Mutations at the interface between a nanobody and RimM

Target, the bacterial ribosome maturation factor RimM: MGVHEAKAYVGSLCEITWKDRAGNTHVTLATIEDARYVPLYGAYLITDAEDIRLDQVVAIQVAEVAMQKAA

Starting nanobody: QVQLQESGGGLVQAGGSLRLSCAASGTISSDYITGWYRQAPGKEREFVAAITKKGYIHYADSVKGRFTISRDNAKNTVYLQMNSLKPEDTAVYYCAVIENVRGSPSLKYYWGQGTQVTVSS

Computed backbone of the complex, before any changes:
């Protein structure tokens, strides 16, 4: 997913599925504050929880859809 | 661990208003979101509104402009002001706290017991 595509989520509450360098899956629920290129470090999702490298992102889903199936 | 107690549900005529409260006790050291969900008979639980730890606020499209989520940090309480209620808003309303658990492949949900809201025509 590129920065242009990721900017469509700015301002939304999202479930972000991502993999760390060891291949472990993580899920973060956060407001997407920005998606931008960070000089020397690459492209990131900037969130109100943590910043996540875009090359590690597996999926982004707007929480209104994803959360409707929570147990 | 977190314990949640909802209150404020009841029976109301269409066009009326109710205010739900969710009092939280216990502690969470991780980042978290507080929200409201609802479940009508025979339907899946659906998102209504959320407020993040930093104060970002989000609503489902079906309630925008009618419902307002707010928080009183001194009381550890989150509110849902529901105005212009419609029969389709009839559901059990659940308070939830959703924790971003470090290193976890899934979110951790803490649920209240639910409070019934019934909107008659």
């Amino acid at each position: 997913m590129g920065v242009h595509e990721a900017k469509a989520y700015v301002g939304s509450l999202c479930e972000i599925t991502w993999k760390d360098r060891a291949g472990n899956t993580h899920v973060t629920l956060a407001t997407i504050e920005d998606a931008r290129y960070v000089p020397l470090y690459g492209a990131y999702l900037i969130t109100d929880a943590e910043d996540i490298r875009l090359d590690q992102v597996v999926a982004i889903q707007v929480a209104e859809v994803a959360m409707q199936k929570a147990a | 661990q977190v314990q949640l107690q909802e209150s404020g549900g009841g029976l109301v005529q269409a066009g009326g208003s109710l205010r739900l409260s969710c009092a939280a006790s216990g502690t969470i050291s991780s980042d978290y979101i507080t929200g409201w969900y609802r479940q009508a008979p025979g339907k899946e639980r659906e998102f209504v509104a959320a407020i993040t730890k930093k104060g970002y606020i989000h609503y489902a499209d079906s309630v925008k402009g009618r419902f307002t989520i707010s928080r009183d940090n001194a009381k550890n309480t989150v509110y849902l002001q529901m105005n212009s209620l419609k029969p389709e808003d009839t559901a059990v309303y659940y308070c939830a706290v959703i924790e971003n658990v470090r290193g976890s492949p899934s979110l951790k949900y803490y649920w209240g017991q639910g409070t019934q809201v019934t909107v008659s025509s």

The site comprised RimM strands bearing Leu13, Glu15, Val27, Leu29, Thr31 and Glu33, and loops bearing Asp48, Ala49, Glu64 and Met67. The nanobody's CDR3 lay along target residues 25 to 29, CDR2 met Thr31, Glu33 and Asp48, CDR1 touched Leu29 and Ala49, and the framework covered Glu64 and Met67. Numbering is sequential along each chain, and all mutations were in the nanobody. Structures and outcomes were computed rather than measured, with each effect inferred from how a predictive model scored the interface.

Mutating His58 to Met in CDR2 and Pro105 to Trp in CDR3 was predicted to be strongly deleterious. His58 had packed against target Ser12, Leu13 and Thr31, hydrogen bonding to Thr31, while Pro105 had rested on target Thr25. Methionine is a poor substitute for such a bond, but no reliable complex emerged to show the cause.

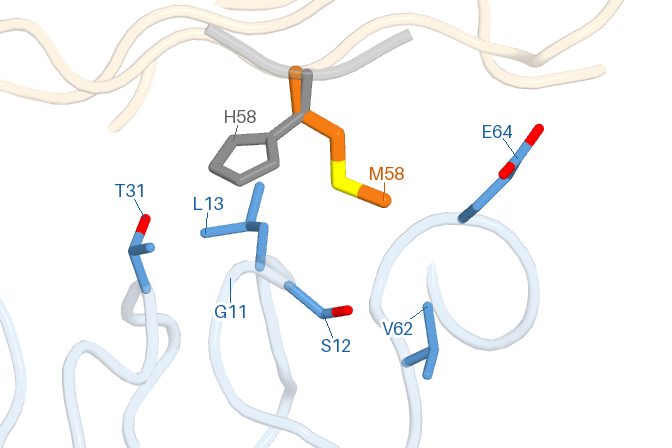
His58 to Met near target Ser12, Leu13 and Thr31, with the old side chain gray, the new one orange and target residues blue. Only one of the repeated predictions is pictured each time, with dashes for its possible hydrogen bonds; only those that persist from model to model count as bonds in the text.

A CDR3 variant, Leu107 to Tyr with Tyr109 to Ile, scored below the starting design. Tyr107 retained packing on target Glu15, Val27 and Leu29 and added hydrogen bonds, while Ile109 only grazed target Met67. However, binder Asn100 lost its packing on target Thr28 and Leu29, and the backbone pairing with Val27 shifted, suggesting a disturbed loop.

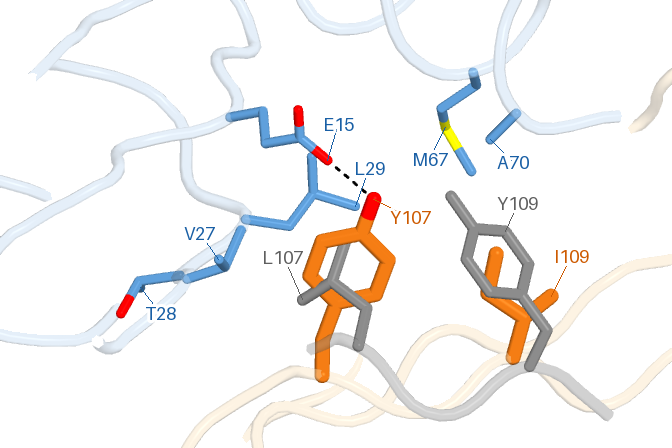
Leu107 to Tyr and Tyr109 to Ile near target Glu15, Val27, Leu29 and Met67.

Asp31 to Pro in CDR1 with Tyr56 to Phe in CDR2 was predicted to be neutral and was not kept. Pro31 still touched target Ala49. Phe56 preserved the ring's packing but lacked the hydroxyl that had bonded to target Glu33. That bond may be dispensable, although CDR3 contacts also shifted.

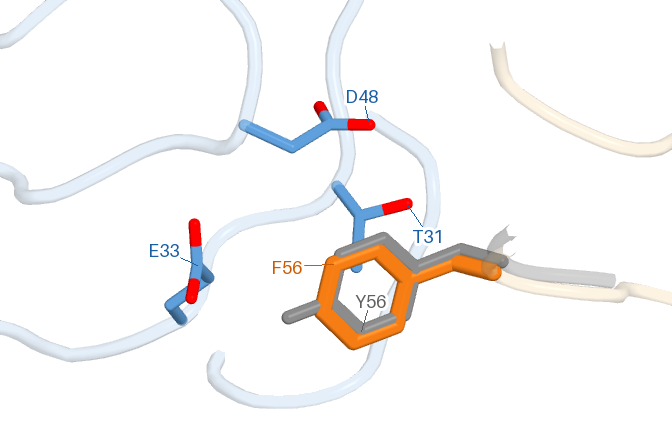
Tyr56 to Phe beside target Thr31, Glu33 and Asp48.

With Gly103 to His and Tyr109 to Ala, both in CDR3, the modelled interface deteriorated. Position 103 stayed at the fringe of target His26, and position 109 exchanged faint contacts with target Glu15 and Met67 for one with Ala70. These marginal contacts did not explain the decline.

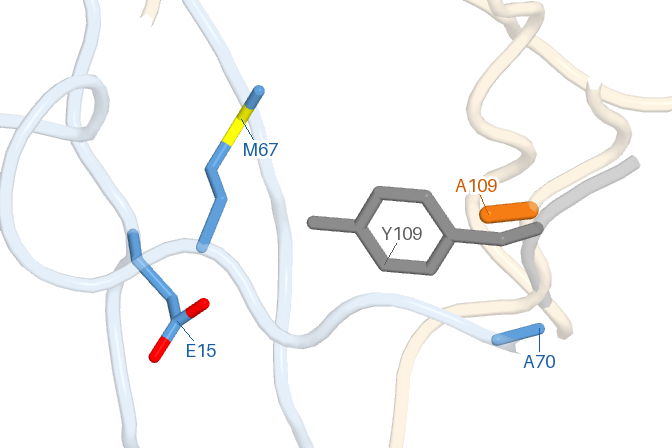
Tyr109 to Ala near target Glu15, Met67 and Ala70.

The variant carrying Ile33 to Thr in CDR1 and Lys54 to Arg in CDR2 was predicted to bind better and became the best design so far, on which subsequent variants were built. The smaller Thr33 still packed against target Leu29. Arg54 kept lysine's contact with target Asp48 and added a hydrogen bond to its backbone. Arginine's several hydrogen bond donors plausibly suit this acidic loop, but neither mutation was tested alone.

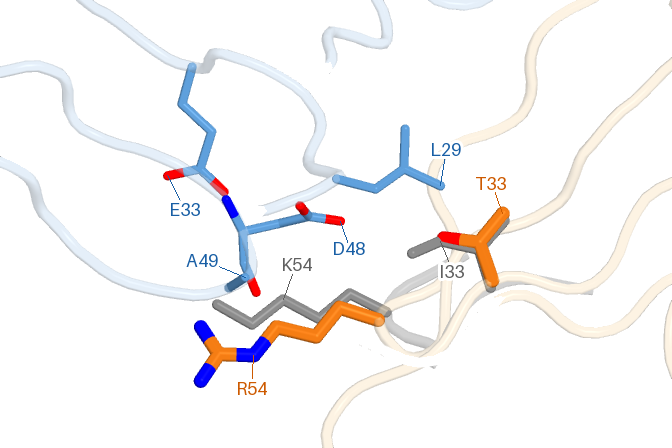
Lys54 to Arg and Ile33 to Thr with target Leu29, Glu33, Asp48 and Ala49.

Tyr56 to Arg with Ser104 to Ala in CDR3 scored level with the best design so far and was not adopted. Arg56 formed a salt bridge with target Glu33 but gave up tyrosine's packing on Asp48. Ala104 lost serine's backbone hydrogen bond to target Val27, so gains and losses may have cancelled.

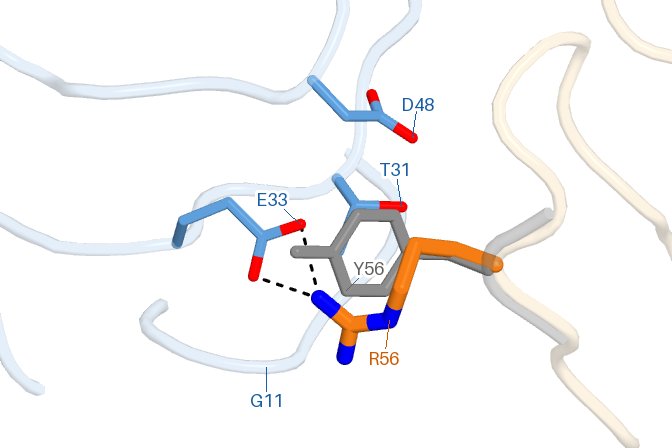
Tyr56 to Arg beside target Thr31, Glu33 and Asp48.

Combining Thr52 to Asp in CDR2 with Leu107 to Tyr gave a variant predicted to bind far worse. Thr52 had hydrogen bonded to target Asp48, and Leu107 had packed on target Glu15 and residues 27 to 29. The new complex was too uncertain to interpret, though repulsion between aspartates and crowding by tyrosine were both plausible.

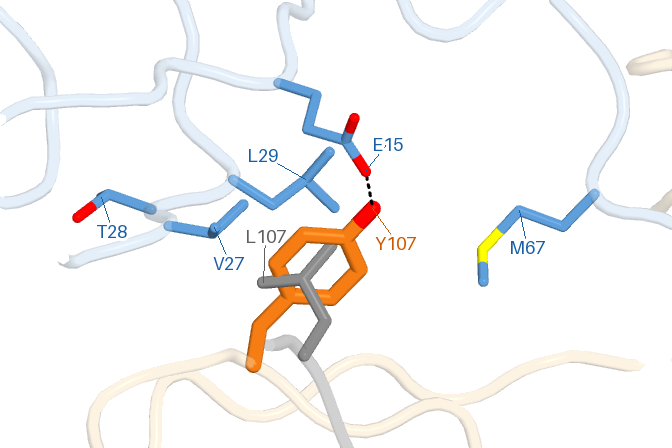
Leu107 to Tyr among target Glu15, Val27, Thr28 and Leu29.

In CDR3, Ile98 to Asn with Gly103 to Ser was predicted to be deleterious. Ser103 gained a backbone hydrogen bond to target His26, and binder Arg102 a salt bridge to target Glu50. Asn98 still touched target Leu29, but binder Asn100 stopped packing there. Poorer nonpolar cover of Leu29 may have outweighed the new polar contacts.

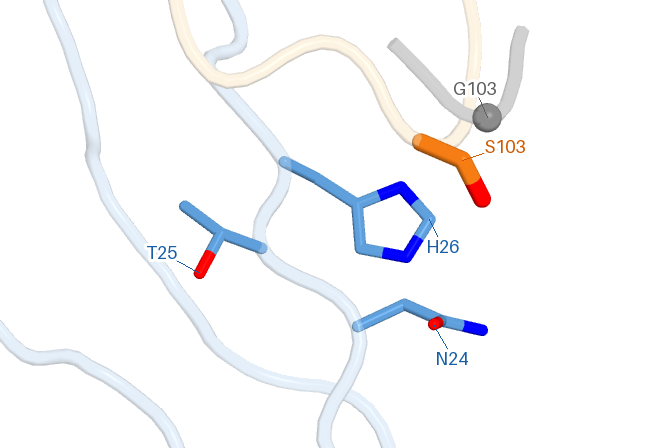
Gly103 to Ser beside target Asn24, Thr25 and His26.

When Asn100 was changed to Asp and Ser104 to Gly, the modelled interface deteriorated sharply. Both original residues had hydrogen bonded to the target backbone, at Leu29 and Val27 respectively. Aspartate lacks asparagine's amide donor and glycine can loosen a loop, but the nanobody could not be placed reliably enough to check either explanation.

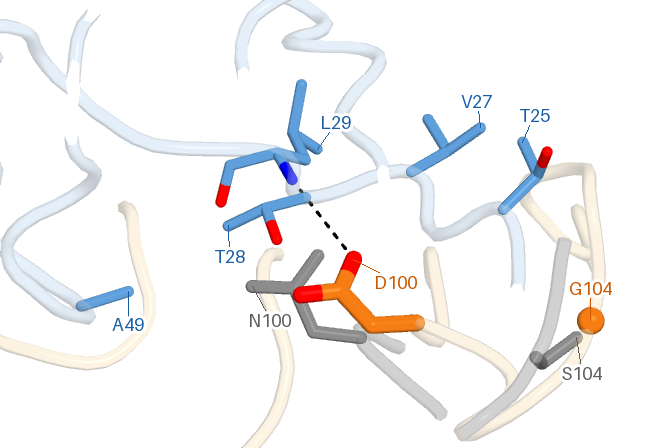
Asn100 to Asp and Ser104 to Gly along target Val27, Thr28 and Leu29.

Arg54 to Tyr with Tyr109 to Thr scored far below the best design so far. Tyr54 packed on target Asp48 without arginine's charge or its bond to the backbone. In the parent design, Tyr109 had bonded to target Glu15 and packed on Met67, whereas the shorter threonine found no consistent partner. Either loss could have mattered.

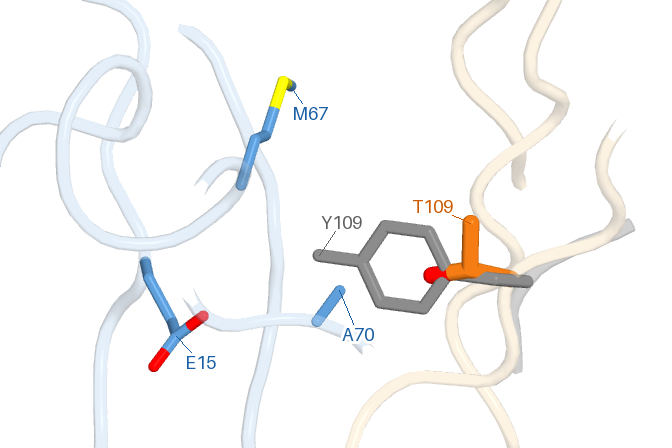
Tyr109 to Thr near target Glu15, Met67 and Ala70.

The pair Tyr56 to Ser and Ile98 to Trp was predicted to be highly deleterious. Ser56 kept contact with target Thr31 and bonded to Asp48 but no longer reached Glu33. Trp98 remained on target Leu29, while binder Asp31 left target Ala49. Serine may have been too small for its site, or tryptophan too bulky.

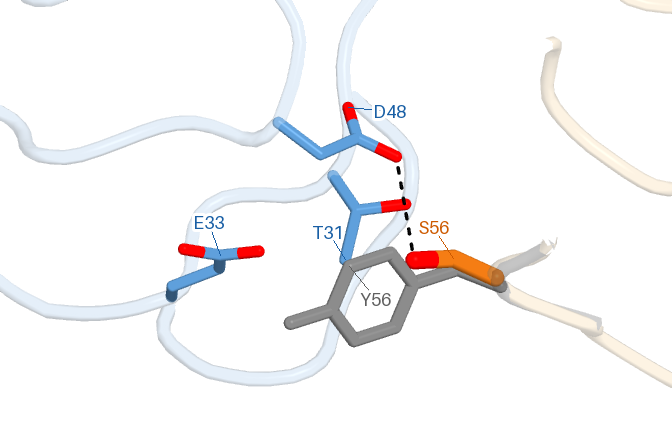
Tyr56 to Ser beside target Thr31, Glu33 and Asp48.

A variant with Asp31 to Glu and Gly103 to Asp was predicted to bind much worse. Glu31 lost the contact with target Ala49, and Asp103, like glycine, only brushed target His26. These changes seemed small for such a decline, although added negative charge may be unfavorable near this acidic site.

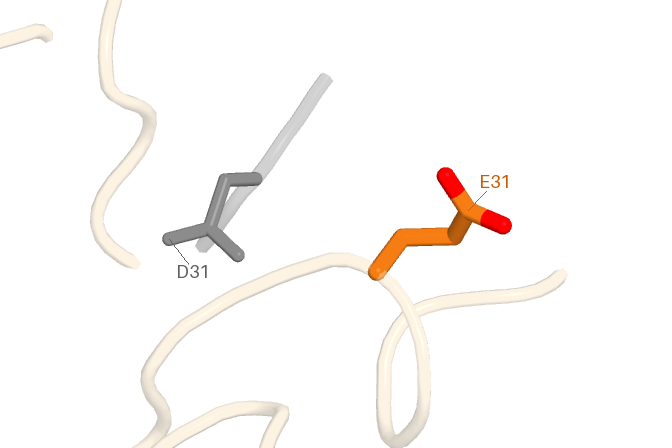
Asp31 to Glu, with the old binder laid onto the new pose and no target residue close enough to draw.

Thr52 to His with Leu107 to Val scored far below the best design so far, and no dependable binding arrangement was found. Histidine may not fit where threonine had bonded to target Asp48, and the shorter valine may not span leucine's patch around target Val27 and Leu29.

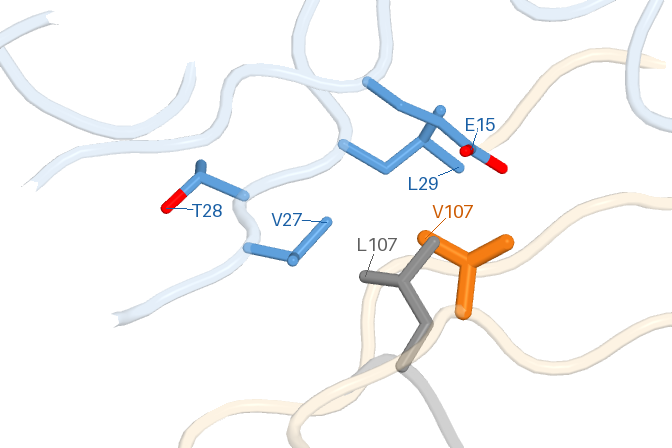
Leu107 to Val among target Glu15, Val27, Thr28 and Leu29.

After mutation of Ser104 to Ala and Leu107 to Phe, the modelled interface deteriorated. Phe107 touched the same target residues as leucine, while Ala104 again lost the backbone bond to target Val27. Because Ala104 had appeared in a neutral pair, a poorly fitting ring was a possible cause, though Arg56 could have masked a cost earlier.

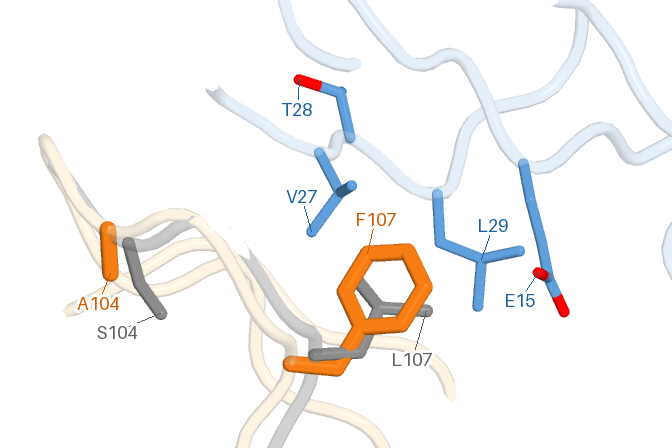
Leu107 to Phe and Ser104 to Ala near target Glu15, Val27 and Leu29.

Tyr56 to Arg with Ser106 to Glu in CDR3 was predicted to be neutral and was set aside. The salt bridge to target Glu33 reappeared, and position 106 remained peripheral to target Val27. Binder Asp31 and Tyr37 lost their packing on target Ala49 and Met67 respectively, perhaps offsetting the bridge.

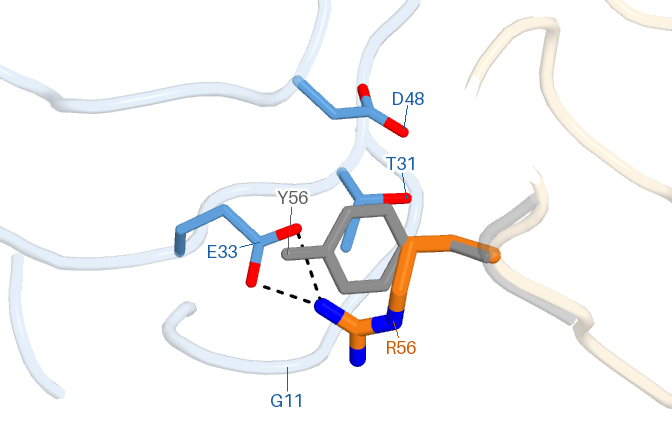
Tyr56 to Arg with target Gly11, Thr31, Glu33 and Asp48.

Changing Leu107 to Tyr and Tyr109 to Trp was predicted to be strongly deleterious. Both mutations enlarged side chains that had contacted target Glu15, so crowding was conceivable, but the modelled complex was too unreliable to confirm it.

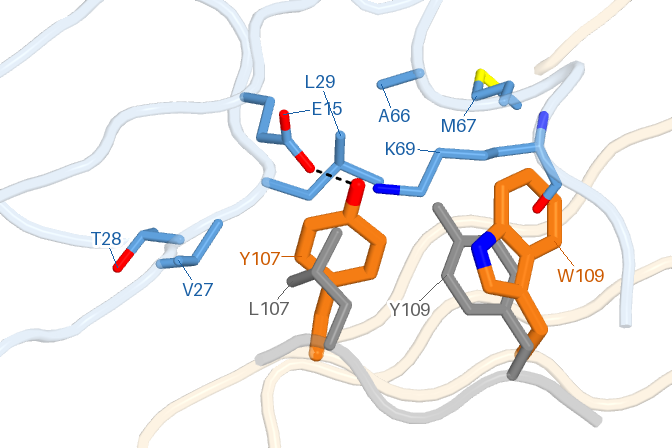
Leu107 to Tyr and Tyr109 to Trp near target Glu15, Val27, Leu29 and Met67.

Ile98 to Asn with Leu107 to Ile scored below the best design so far. Asn98 again placed a polar amide against target Leu29, and Ile107 lacked leucine's contact with target Thr28. Binder Asp31 also left target Ala49. As before, a salt bridge from binder Arg102 to target Glu50 apparently did not compensate.

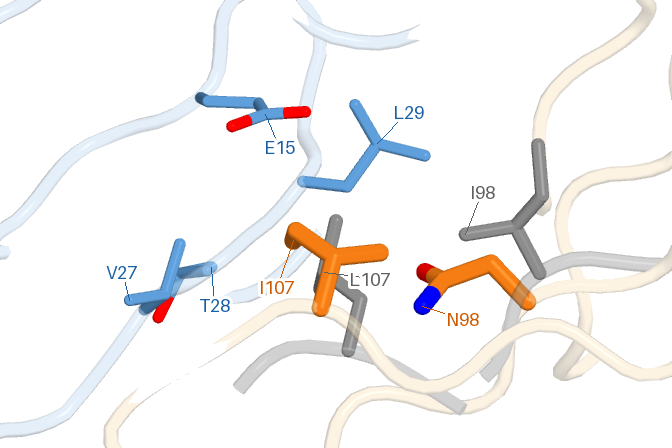
Leu107 to Ile and Ile98 to Asn near target Glu15, Val27, Thr28 and Leu29.

With Ala50 to Ser in CDR2 and Gly103 to Asp, the nanobody was predicted to bind worse. Position 50 still only skimmed target Leu13, Asp103 made no lasting contact, and binder Ser104 lost its backbone bond to target Val27. Every replacement of Gly103 had accompanied a decline, suggesting that glycine helps the loop adopt its shape.

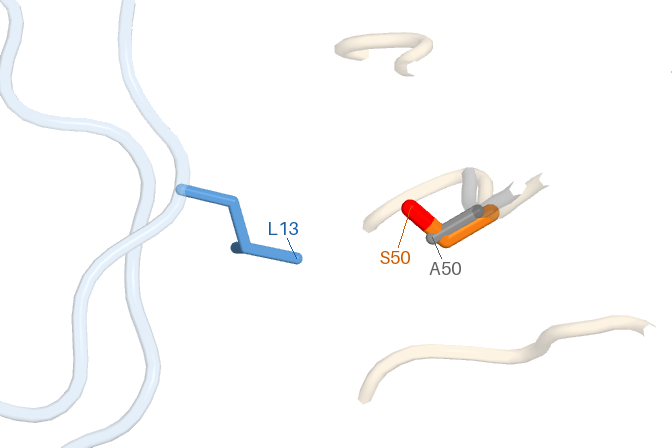
Ala50 to Ser beside target Leu13.

Asp31 to Asn with Tyr56 to Arg was predicted to be beneficial, and both mutations were kept. Asn31 maintained the packing on target Ala49 while removing a negative charge. Arg56 packed on target Thr31 and formed its salt bridge with Glu33, and binder His58 gained a hydrogen bond to target Glu64. Since Arg56 had been neutral with other partners, the gain may have come from Asn31 or from the combination.

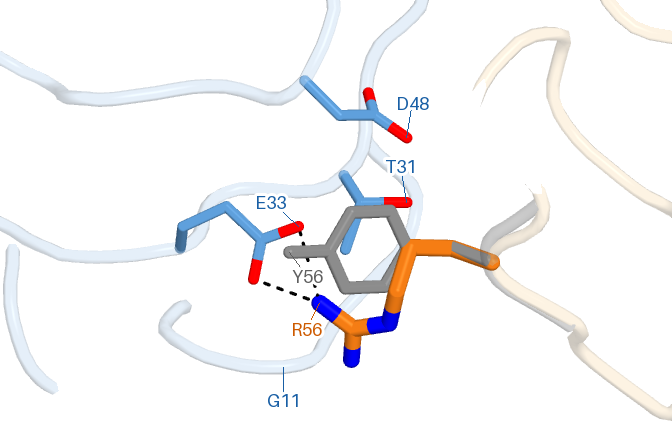
Tyr56 to Arg near target Thr31, Glu33 and Asp48.

The best design overall carried Asp31 to Asn, Ile33 to Thr, Lys54 to Arg and Tyr56 to Arg, and scored above the start with a confidently predicted interface: QVQLQESGGGLVQAGGSLRLSCAASGTISSNYTTGWYRQAPGKEREFVAAITKRGRIHYADSVKGRFTISRDNAKNTVYLQMNSLKPEDTAVYYCAVIENVRGSPSLKYYWGQGTQVTVSS

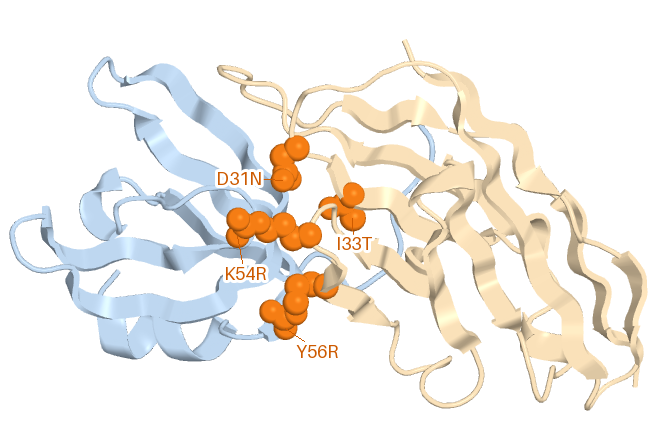
The final complex, with the target pale blue, the binder pale orange and side chains that differ from the start as orange spheres.

In this complex, binder Arg54 still packed on target Asp48, although its hydrogen bond was no longer seen. Binder Glu44, Arg45, Phe47 and Tyr109 engaged the target loop bearing Glu64, Met67 and Gln68.

Although paired mutations left individual roles uncertain, the predictions favored a binder that meets RimM's acidic residues with neutral or positive side chains: Asn31, a small hydrogen bonding Thr52 and Arg54 at target Asp48, Arg56 at target Glu33, and His58 between target Thr31 and Glu64. Along target Val27 to Leu29, they favored aliphatic Ile98 and Leu107, with Asn100 and Ser104 bonding to the backbone and Gly103 and Tyr109 retained nearby. They disfavored variants with aspartate at binder positions 52, 100 or 103, a polar or bulky residue at 98, or an aromatic or beta-branched residue at 107.